Designing a minibinder for a thioredoxin-like fold protein

The target is a thioredoxin-like fold domain-containing protein from a Pseudomonadota bacterium.

Target sequence: MKITIIGVVPPCPRCQRIYDLTIEAVNELGAKAEIKKIAYDSDEAKQFGRVGTAHDIAEWAQIDIDWRKIWDIATEGWSPELDELMMPCKQRAGIEGWLMTPVLLLDDTVAAMGYVPDKEYIKTAIKKHLQKGAHNA

Starting binder sequence: QVSVAEFRERLEEAADEAKDKKDAARRFYDILVEDAPRSALSELMNRFESAITGGPKVVADSLISLIEDSPEKRKAFQ

In silico complex, binder last:
């Protein structure tokens, strides 16, 4: 299977974390998967739709986000609080049809966007995707 | 309204004077909001987030490099 992660390049803490967790999930499952990381502003990413970062969406939709607090806690790397503070951007992206980084795709199907899922979620999504392929074959 | 050289100096001064990573992040945020051209702000904020765990000097160098390596961004400061 092909796994695509759309994110910021060089990676921000969230984009780095989801990439690391996805590698771990694939290795723990023993799944045969090609993991590809692509930049959100690349032509390749545009084929999946309109993609933006939380900053892009906040600017476009004029959403008030506490960037001072986000950057203060991001000095320690990713944490779930970063995803919670950016939640208004993720919610707006869902309404407006944007994909918000990080985006996790399993063979072109969006499995997660706009937050970093835990490793067990990623493993379950991969297993379910592979089972659908087996049942439909 | 600042030049690229003034923006560079502010980032470098903030990196040198910051007490720790959090103090540096607060100083960089203020500089970006006050001095960065609107057309470049989103990319600068993204690059800042990418560099933020590397420490103040890494952040400053990354932001400066983003601007100086882009004729479009250098022009935006005019």

Every structure and binding outcome described here comes from computational prediction, not from measurement.

Trial 1 makes the replacements K21P/Y29S in the binder's second helix. K21 rests against the target's T75, and Y29 lies across its W67, R68 and W71. Predicted binding is about the same, so the starting design remains the current lead. P21 still meets T75, while the small S29 reaches only W71. A new salt bridge between binder R38 and target E59 may offset the lost ring contacts.

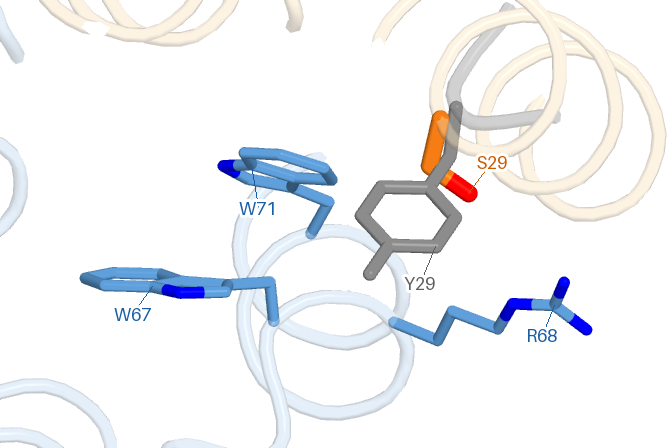
Y29S beside target W67, R68 and W71, with the old side chain in gray, the new one in orange and the target's residues in blue. Each close-up shows one of several predicted models, with close polar atoms joined by dashes; the discussion ignores those that don't recur across predictions.

Trial 2 tries Y29T/F48L. Binder Y29 and F48, from the second and third helices, both press against the target's W71. The variant is predicted to bind far worse, and it cannot be placed reliably on the target. Removing both aromatic rings at once may leave that tryptophan with too little to rest against.

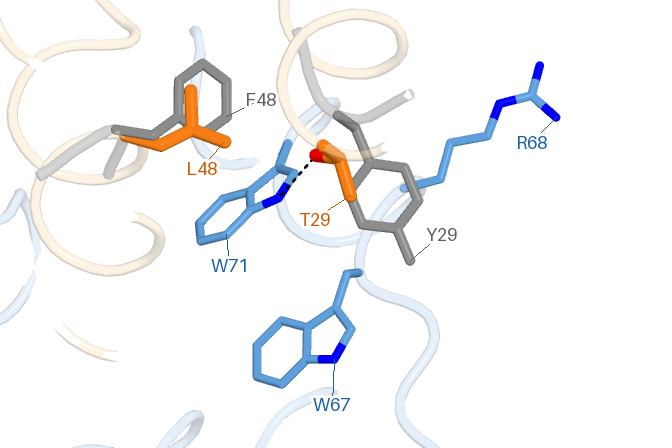
Y29T/F48L with target W67, R68 and W71.

In trial 3, A25L/Y29R enlarges a second-helix alanine that only grazes target W71 and T75, and puts arginine in place of the tyrosine spanning W67, R68 and W71. This is predicted to weaken binding greatly, and no dependable binding arrangement emerges. Leucine could crowd a tight space, or arginine could repel the target's R68.

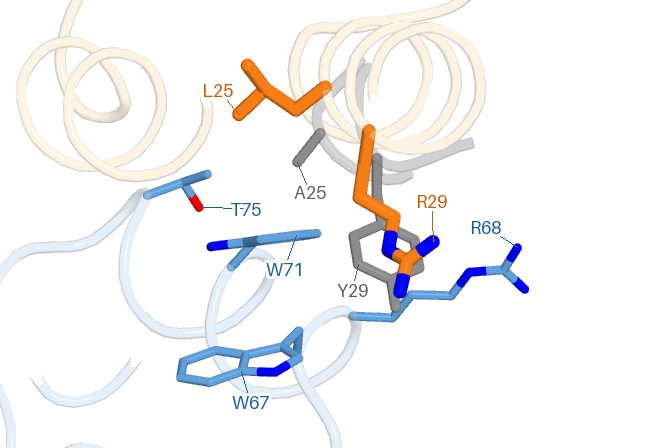
A25L/Y29R near target W67, R68, W71 and T75.

Trial 4 is K22Q/E49S. Binder K22 forms a salt bridge with target D72 and hydrogen bonds to its backbone and to T75. E49, in the third helix, hydrogen bonds to target H55 and touches W71. The prediction shows little change in binding, and the current lead stays. Q22 keeps the backbone bond and lies against D72 and T75, while S49 merely brushes target C12 and P13. Neither original charge seems essential here.

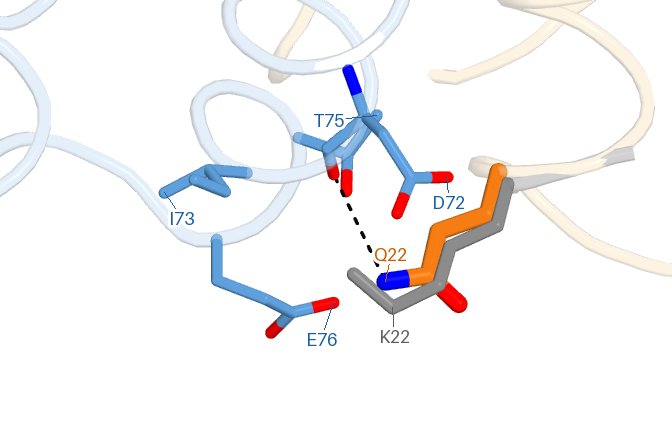
K22Q with target D72, I73, T75 and E76.

Trial 5 introduces F28W/T53L. Binder F28, in the second helix, has no consistent contact with the target, and the binder's T53, in the third, skims target A74, T75 and G77. The pair is predicted to bind much worse, with its position on the target unresolved. Both side chains grow, so crowding within the binder or at the interface's edge is possible, but the contacts do not settle it.

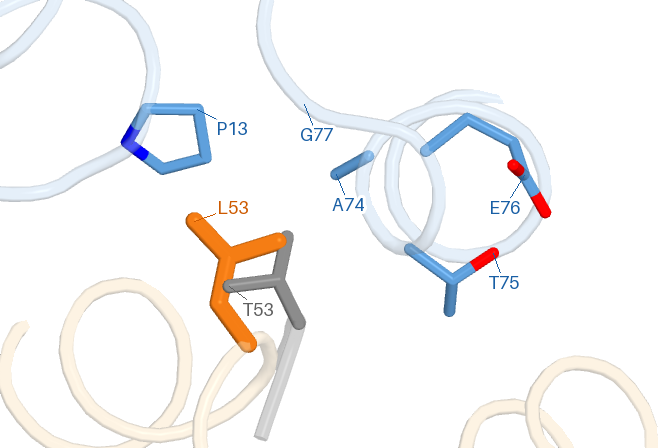
Binder T53L near target P13, A74, T75 and G77.

Trial 6 combines F48L/S50A in the third helix. F48 leans on target W71, and S50 sits against the target loop at P10, hydrogen bonding to its backbone. The replacements are predicted to weaken binding. L48 still touches W71 and A50 still touches P10, but alanine has no hydroxyl for the bond, and binder K22 loses its polar links to target D72 and T75. A smaller surface against W71, the missing hydroxyl, or both could be responsible.

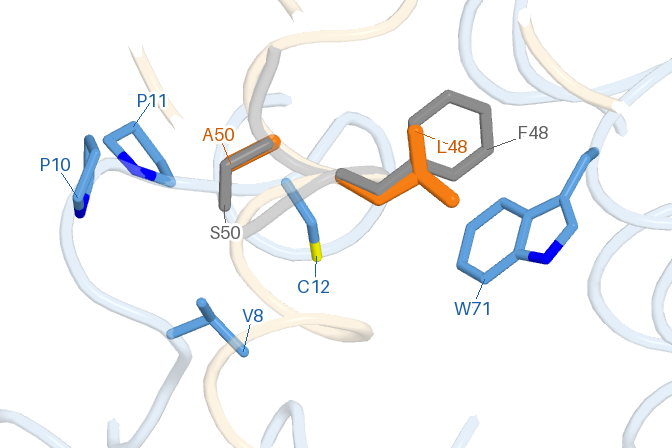
F48L/S50A with target W71 and the loop around P10.

Trial 7 changes the same helix with S42G/R47E. Binder S42 hydrogen bonds to target D56, while R47 makes only glancing contact with P10. Binding is predicted to be far worse, and the complex has no trustworthy geometry. Glycine removes the hydroxyl and tends to loosen helices, and glutamate adds negative charge to a helix that faces the target's acidic D41, D56 and E59. Either could hurt.

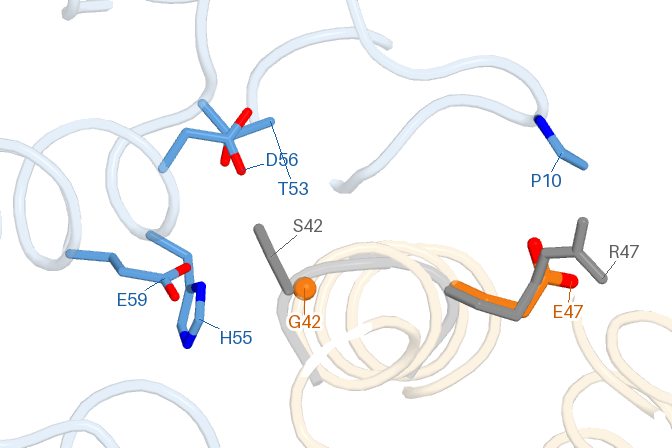
S42G/R47E with target P10, H55, D56 and E59.

Trial 8, Y29W/F48R, returns to the two binder rings that meet target W71. The design is predicted to bind far worse and finds no convincing placement. Tryptophan may be too bulky at position 29, and arginine brings a charge to a spot where phenylalanine offered a nonpolar face.

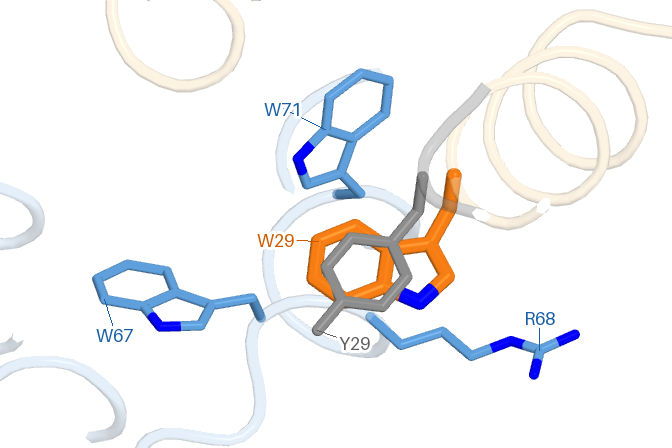
Y29W beside target W67, R68 and W71.

Trial 9 makes two conservative replacements, R47K/F48L, where the binder lightly touches target P10 and rests against W71. This variant is predicted to bind worse. K47 has no lasting target contact, L48 stays on W71, and binder K22 again loses its polar links to D72 and T75. Every variant containing F48L has fallen behind, which suggests that leucine is a poor substitute for the flat ring, although it has always come with another replacement.

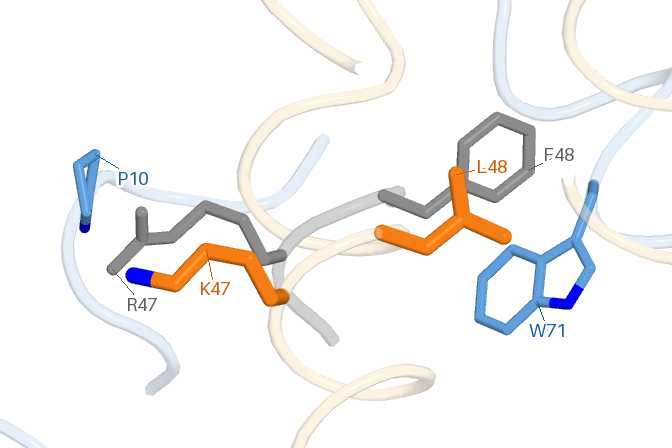
R47K/F48L with target P10 and W71.

Trial 10 tests V4A/R26H. Binder V4 is in the first helix, without regular target contact, and R26, in the second, forms a salt bridge with target D72. The result is predicted to bind far better and becomes the current lead, carrying both replacements forward. H26 lies against target R68 and hydrogen bonds to both its backbone and D72. Binder K22 gives up its polar links, though it still touches D72. A4 makes no steady contact, so the likelier explanation is that the compact histidine ring engages R68 and D72 together, but the trial does not separate the two replacements.

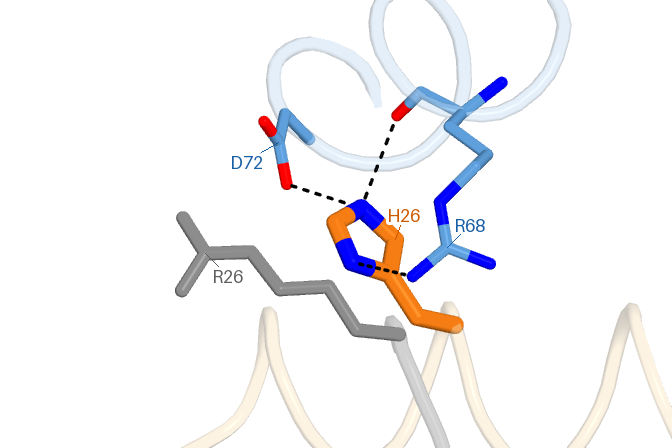
R26H with target R68 and D72.

Trial 11 applies H26Q/E49R to this lead, in which binder H26 links target R68 and D72, and E49 now nestles against C12 and W71. The change is predicted to weaken binding sharply, leaving the docking uncertain. Glutamine can hydrogen bond but lacks histidine's ring, and a long, positive arginine may fit poorly where glutamate sat and serine was tolerated earlier.

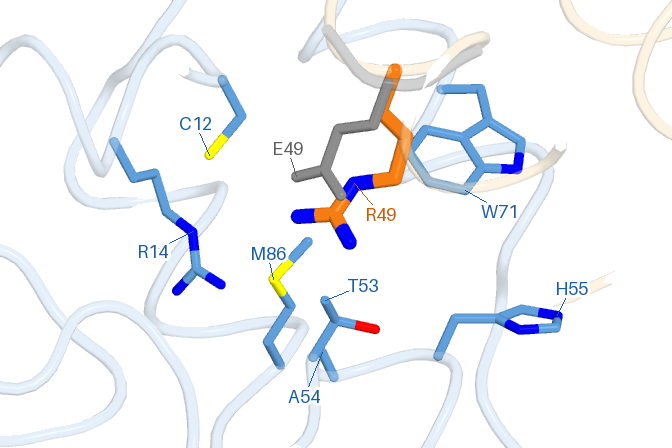
E49R, overlaid on the earlier design's pose, with target residues including C12, R14, H55 and W71.

Trial 12 brings in K22R/N46D. Binder K22 touches target D72, and N46, in the third helix, contacts and hydrogen bonds to the target's Y40 and T53. Predicted binding is essentially unchanged, and the pair is not kept. R22 stays against D72. D46 retains the bond to Y40 and meets target V8 instead of T53, while binder S50 settles against P10. Aspartate is close to asparagine in size, which probably lets it occupy much the same space.

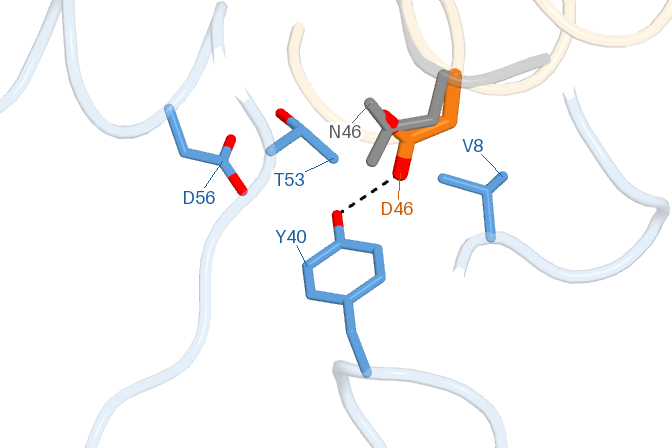
N46D among target V8, Y40, T53 and D56.

In trial 13, E49I/S50M replaces the binder glutamate against target C12 and W71 and the serine bonded to the P10 backbone. The variant is predicted to bind much worse, and how it would sit on the target is unclear. Neither new side chain can supply the serine's hydrogen bond, and their nonpolar bulk may not fit beside the loop.

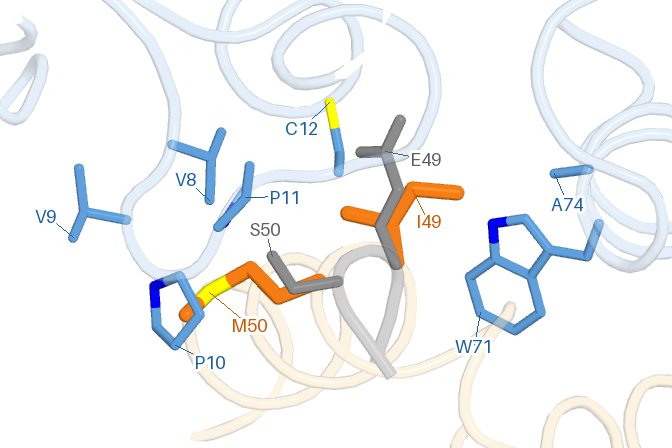
E49I/S50M with target W71 and the loop from V8 to C12.

Trial 14 is Y29R/F48M. In the current lead, binder Y29 touches target W67 and W71, and F48 touches W71. These replacements are predicted to weaken binding substantially. R29 and M48 reach the same tryptophans, and binder S42 gains a bond to the backbone of target D56, but H26 loses its bond to the R68 backbone. Flexible chains may touch the same residues as rings without fitting them as well.

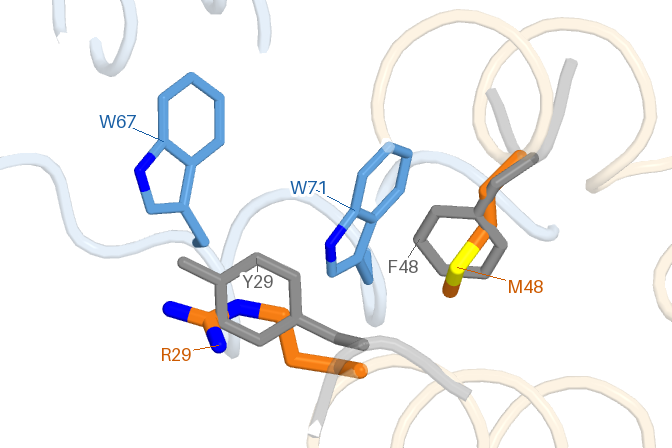
Y29R/F48M against target W67 and W71.

Trial 15, H26R/I52V, restores the binder's original arginine in place of the histidine linking target R68 and D72, and shortens a third-helix isoleucine that contacts W71, A74 and T75. The design is predicted to bind worse. R26 forms its salt bridge with D72 again and K22 recovers its polar links, but position 26 no longer engages R68. V52 falls short of W71, and binder E49 comes away from C12 and W71. The recovered salt bridges apparently do not make up for the lost close fit.

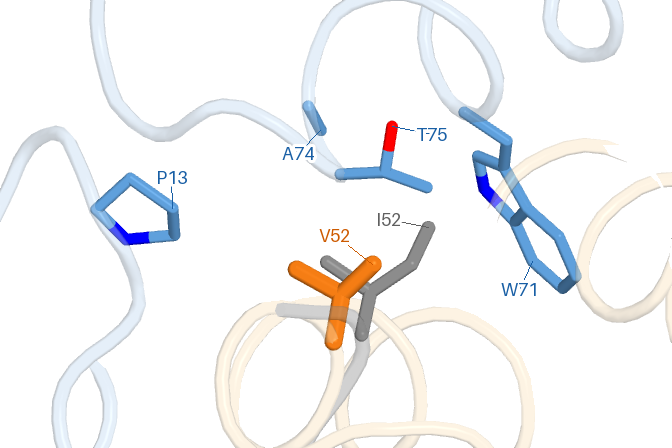
I52V with target P13, W71, A74 and T75.

Trial 16 uses K22R/N46R, changing the binder lysine against target D72 and the asparagine bonded to target Y40 and T53. It is predicted to bind far worse. R22 forms a salt bridge with D72, and R46 forms one with D56 while keeping the Y40 bond. However, binder S42 loses its bond to D56, shifting to target E59, and H26 loses the R68 backbone. Since K22R also appeared in the neutral trial 12, the large arginine at 46 is the likelier cause, perhaps by pushing the binder out of position.

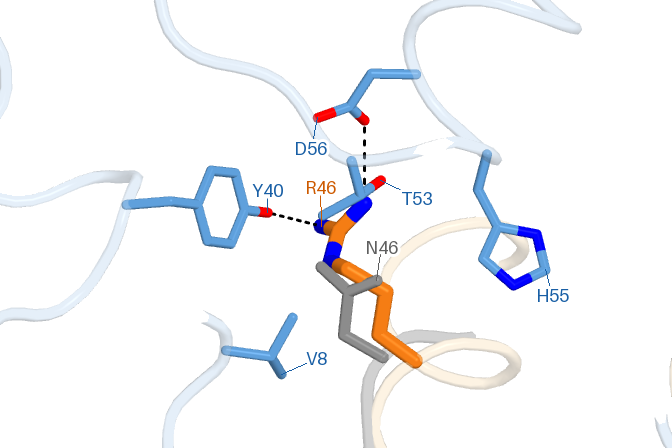
N46R with target V8, Y40, T53, H55 and D56.

Trial 17 pairs Y29Q/V59A. Binder Y29 rests against target W67 and W71, while V59, in the fourth helix, has no steady target contact. Predicted binding is much weaker. Q29 touches R68 and W71 but not W67. Binder S50 gains a bond to the backbone of target C12, yet H26 loses its R68 backbone bond and I52 leaves W71. Glutamine may shift the fit around the tryptophans, though V59A could also disturb the binder's own fold.

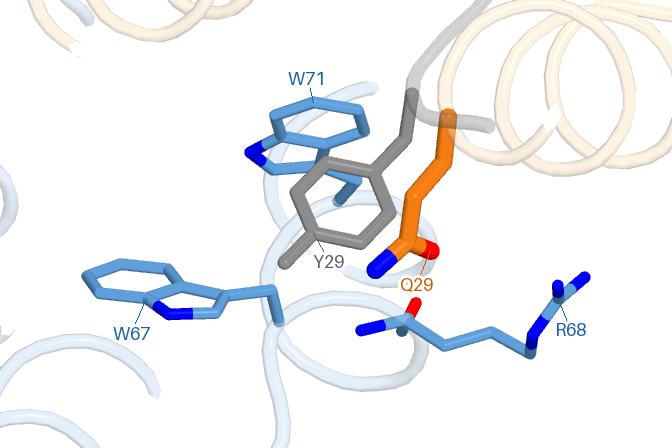
Y29Q beside target W67, R68 and W71.

Trial 18 makes F7M/E68D in the binder's first and fourth helices, where neither residue consistently touches the target. The variant is predicted to bind far worse. The new side chains also stay clear of the target, yet binder H26 loses its hydrogen bonds to target R68 and D72, even as K22 regains a salt bridge with D72. The contacts offer no direct explanation, but a change in how the binder's helices fit together is plausible.

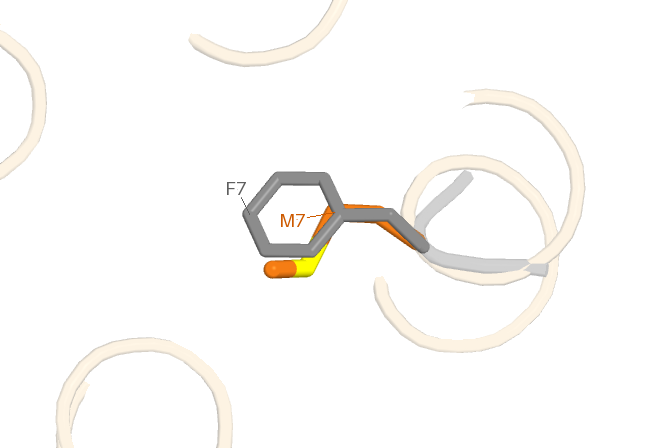
F7M in the binder, with no target residue near enough to be drawn.

Trial 19 tries E17G/Y29H. Binder E17, in the first helix, makes no regular target contact, and Y29 lies against target W67 and W71. The pair is predicted to strengthen binding and becomes the current lead. H29 keeps both tryptophan contacts and adds a hydrogen bond to W71, while G17 stays out of the interface. A small aromatic ring that can also hydrogen bond seems well suited here, although a contribution from E17G cannot be excluded.

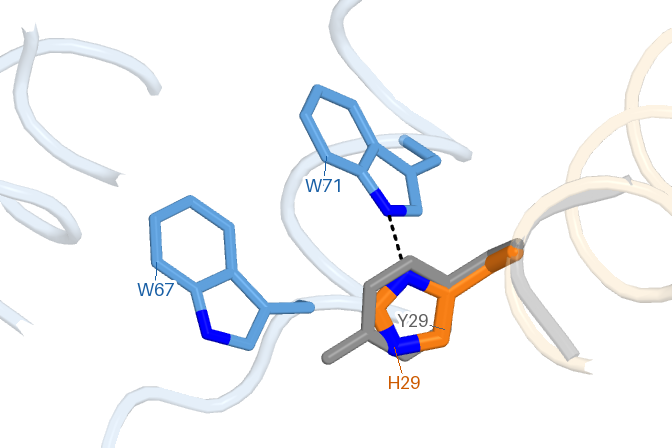
Y29H with target W67 and W71.

That design is the best overall. It carries V4A/E17G/R26H/Y29H and is predicted to bind far better than the starting binder, with a confidently modelled interface.

Final binder sequence: QVSAAEFRERLEEAADGAKDKKDAAHRFHDILVEDAPRSALSELMNRFESAITGGPKVVADSLISLIEDSPEKRKAFQ

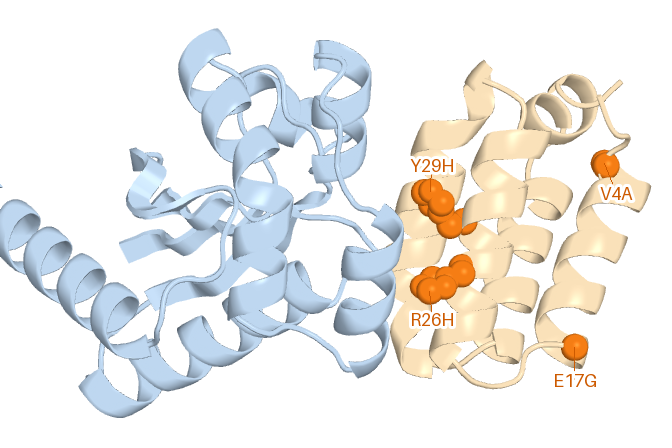
The final complex, with the target in pale blue, the binder in pale orange and the side chains that differ from the start as orange spheres.

The predictions favor a binder whose second and third helices close around the target's W71, though every replacement was tested in a pair, so preferences at single positions are inferences. Histidine is favored at binder position 29, against target W67 and W71, and at 26, where it links R68 and D72. Phenylalanine at 48 and isoleucine at 52 give W71 nonpolar support. Serine at 29 was tolerated in one pairing, but variants with threonine, arginine, glutamine or tryptophan there all fared much worse.

Along the rest of the third helix, the predictions favor modest polar side chains: serine at 42 for target D56, asparagine or aspartate at 46 for Y40, and serine at 50 for the P10 backbone. Glutamate or serine suits position 49, and position 22 accepts lysine, arginine or glutamine. They argue against arginine at 46, bulky replacements at 49 and 50, removing the ring at 48, and adding salt bridges at the expense of the fit around H26. They also warn against assuming that residues away from the interface can be changed freely.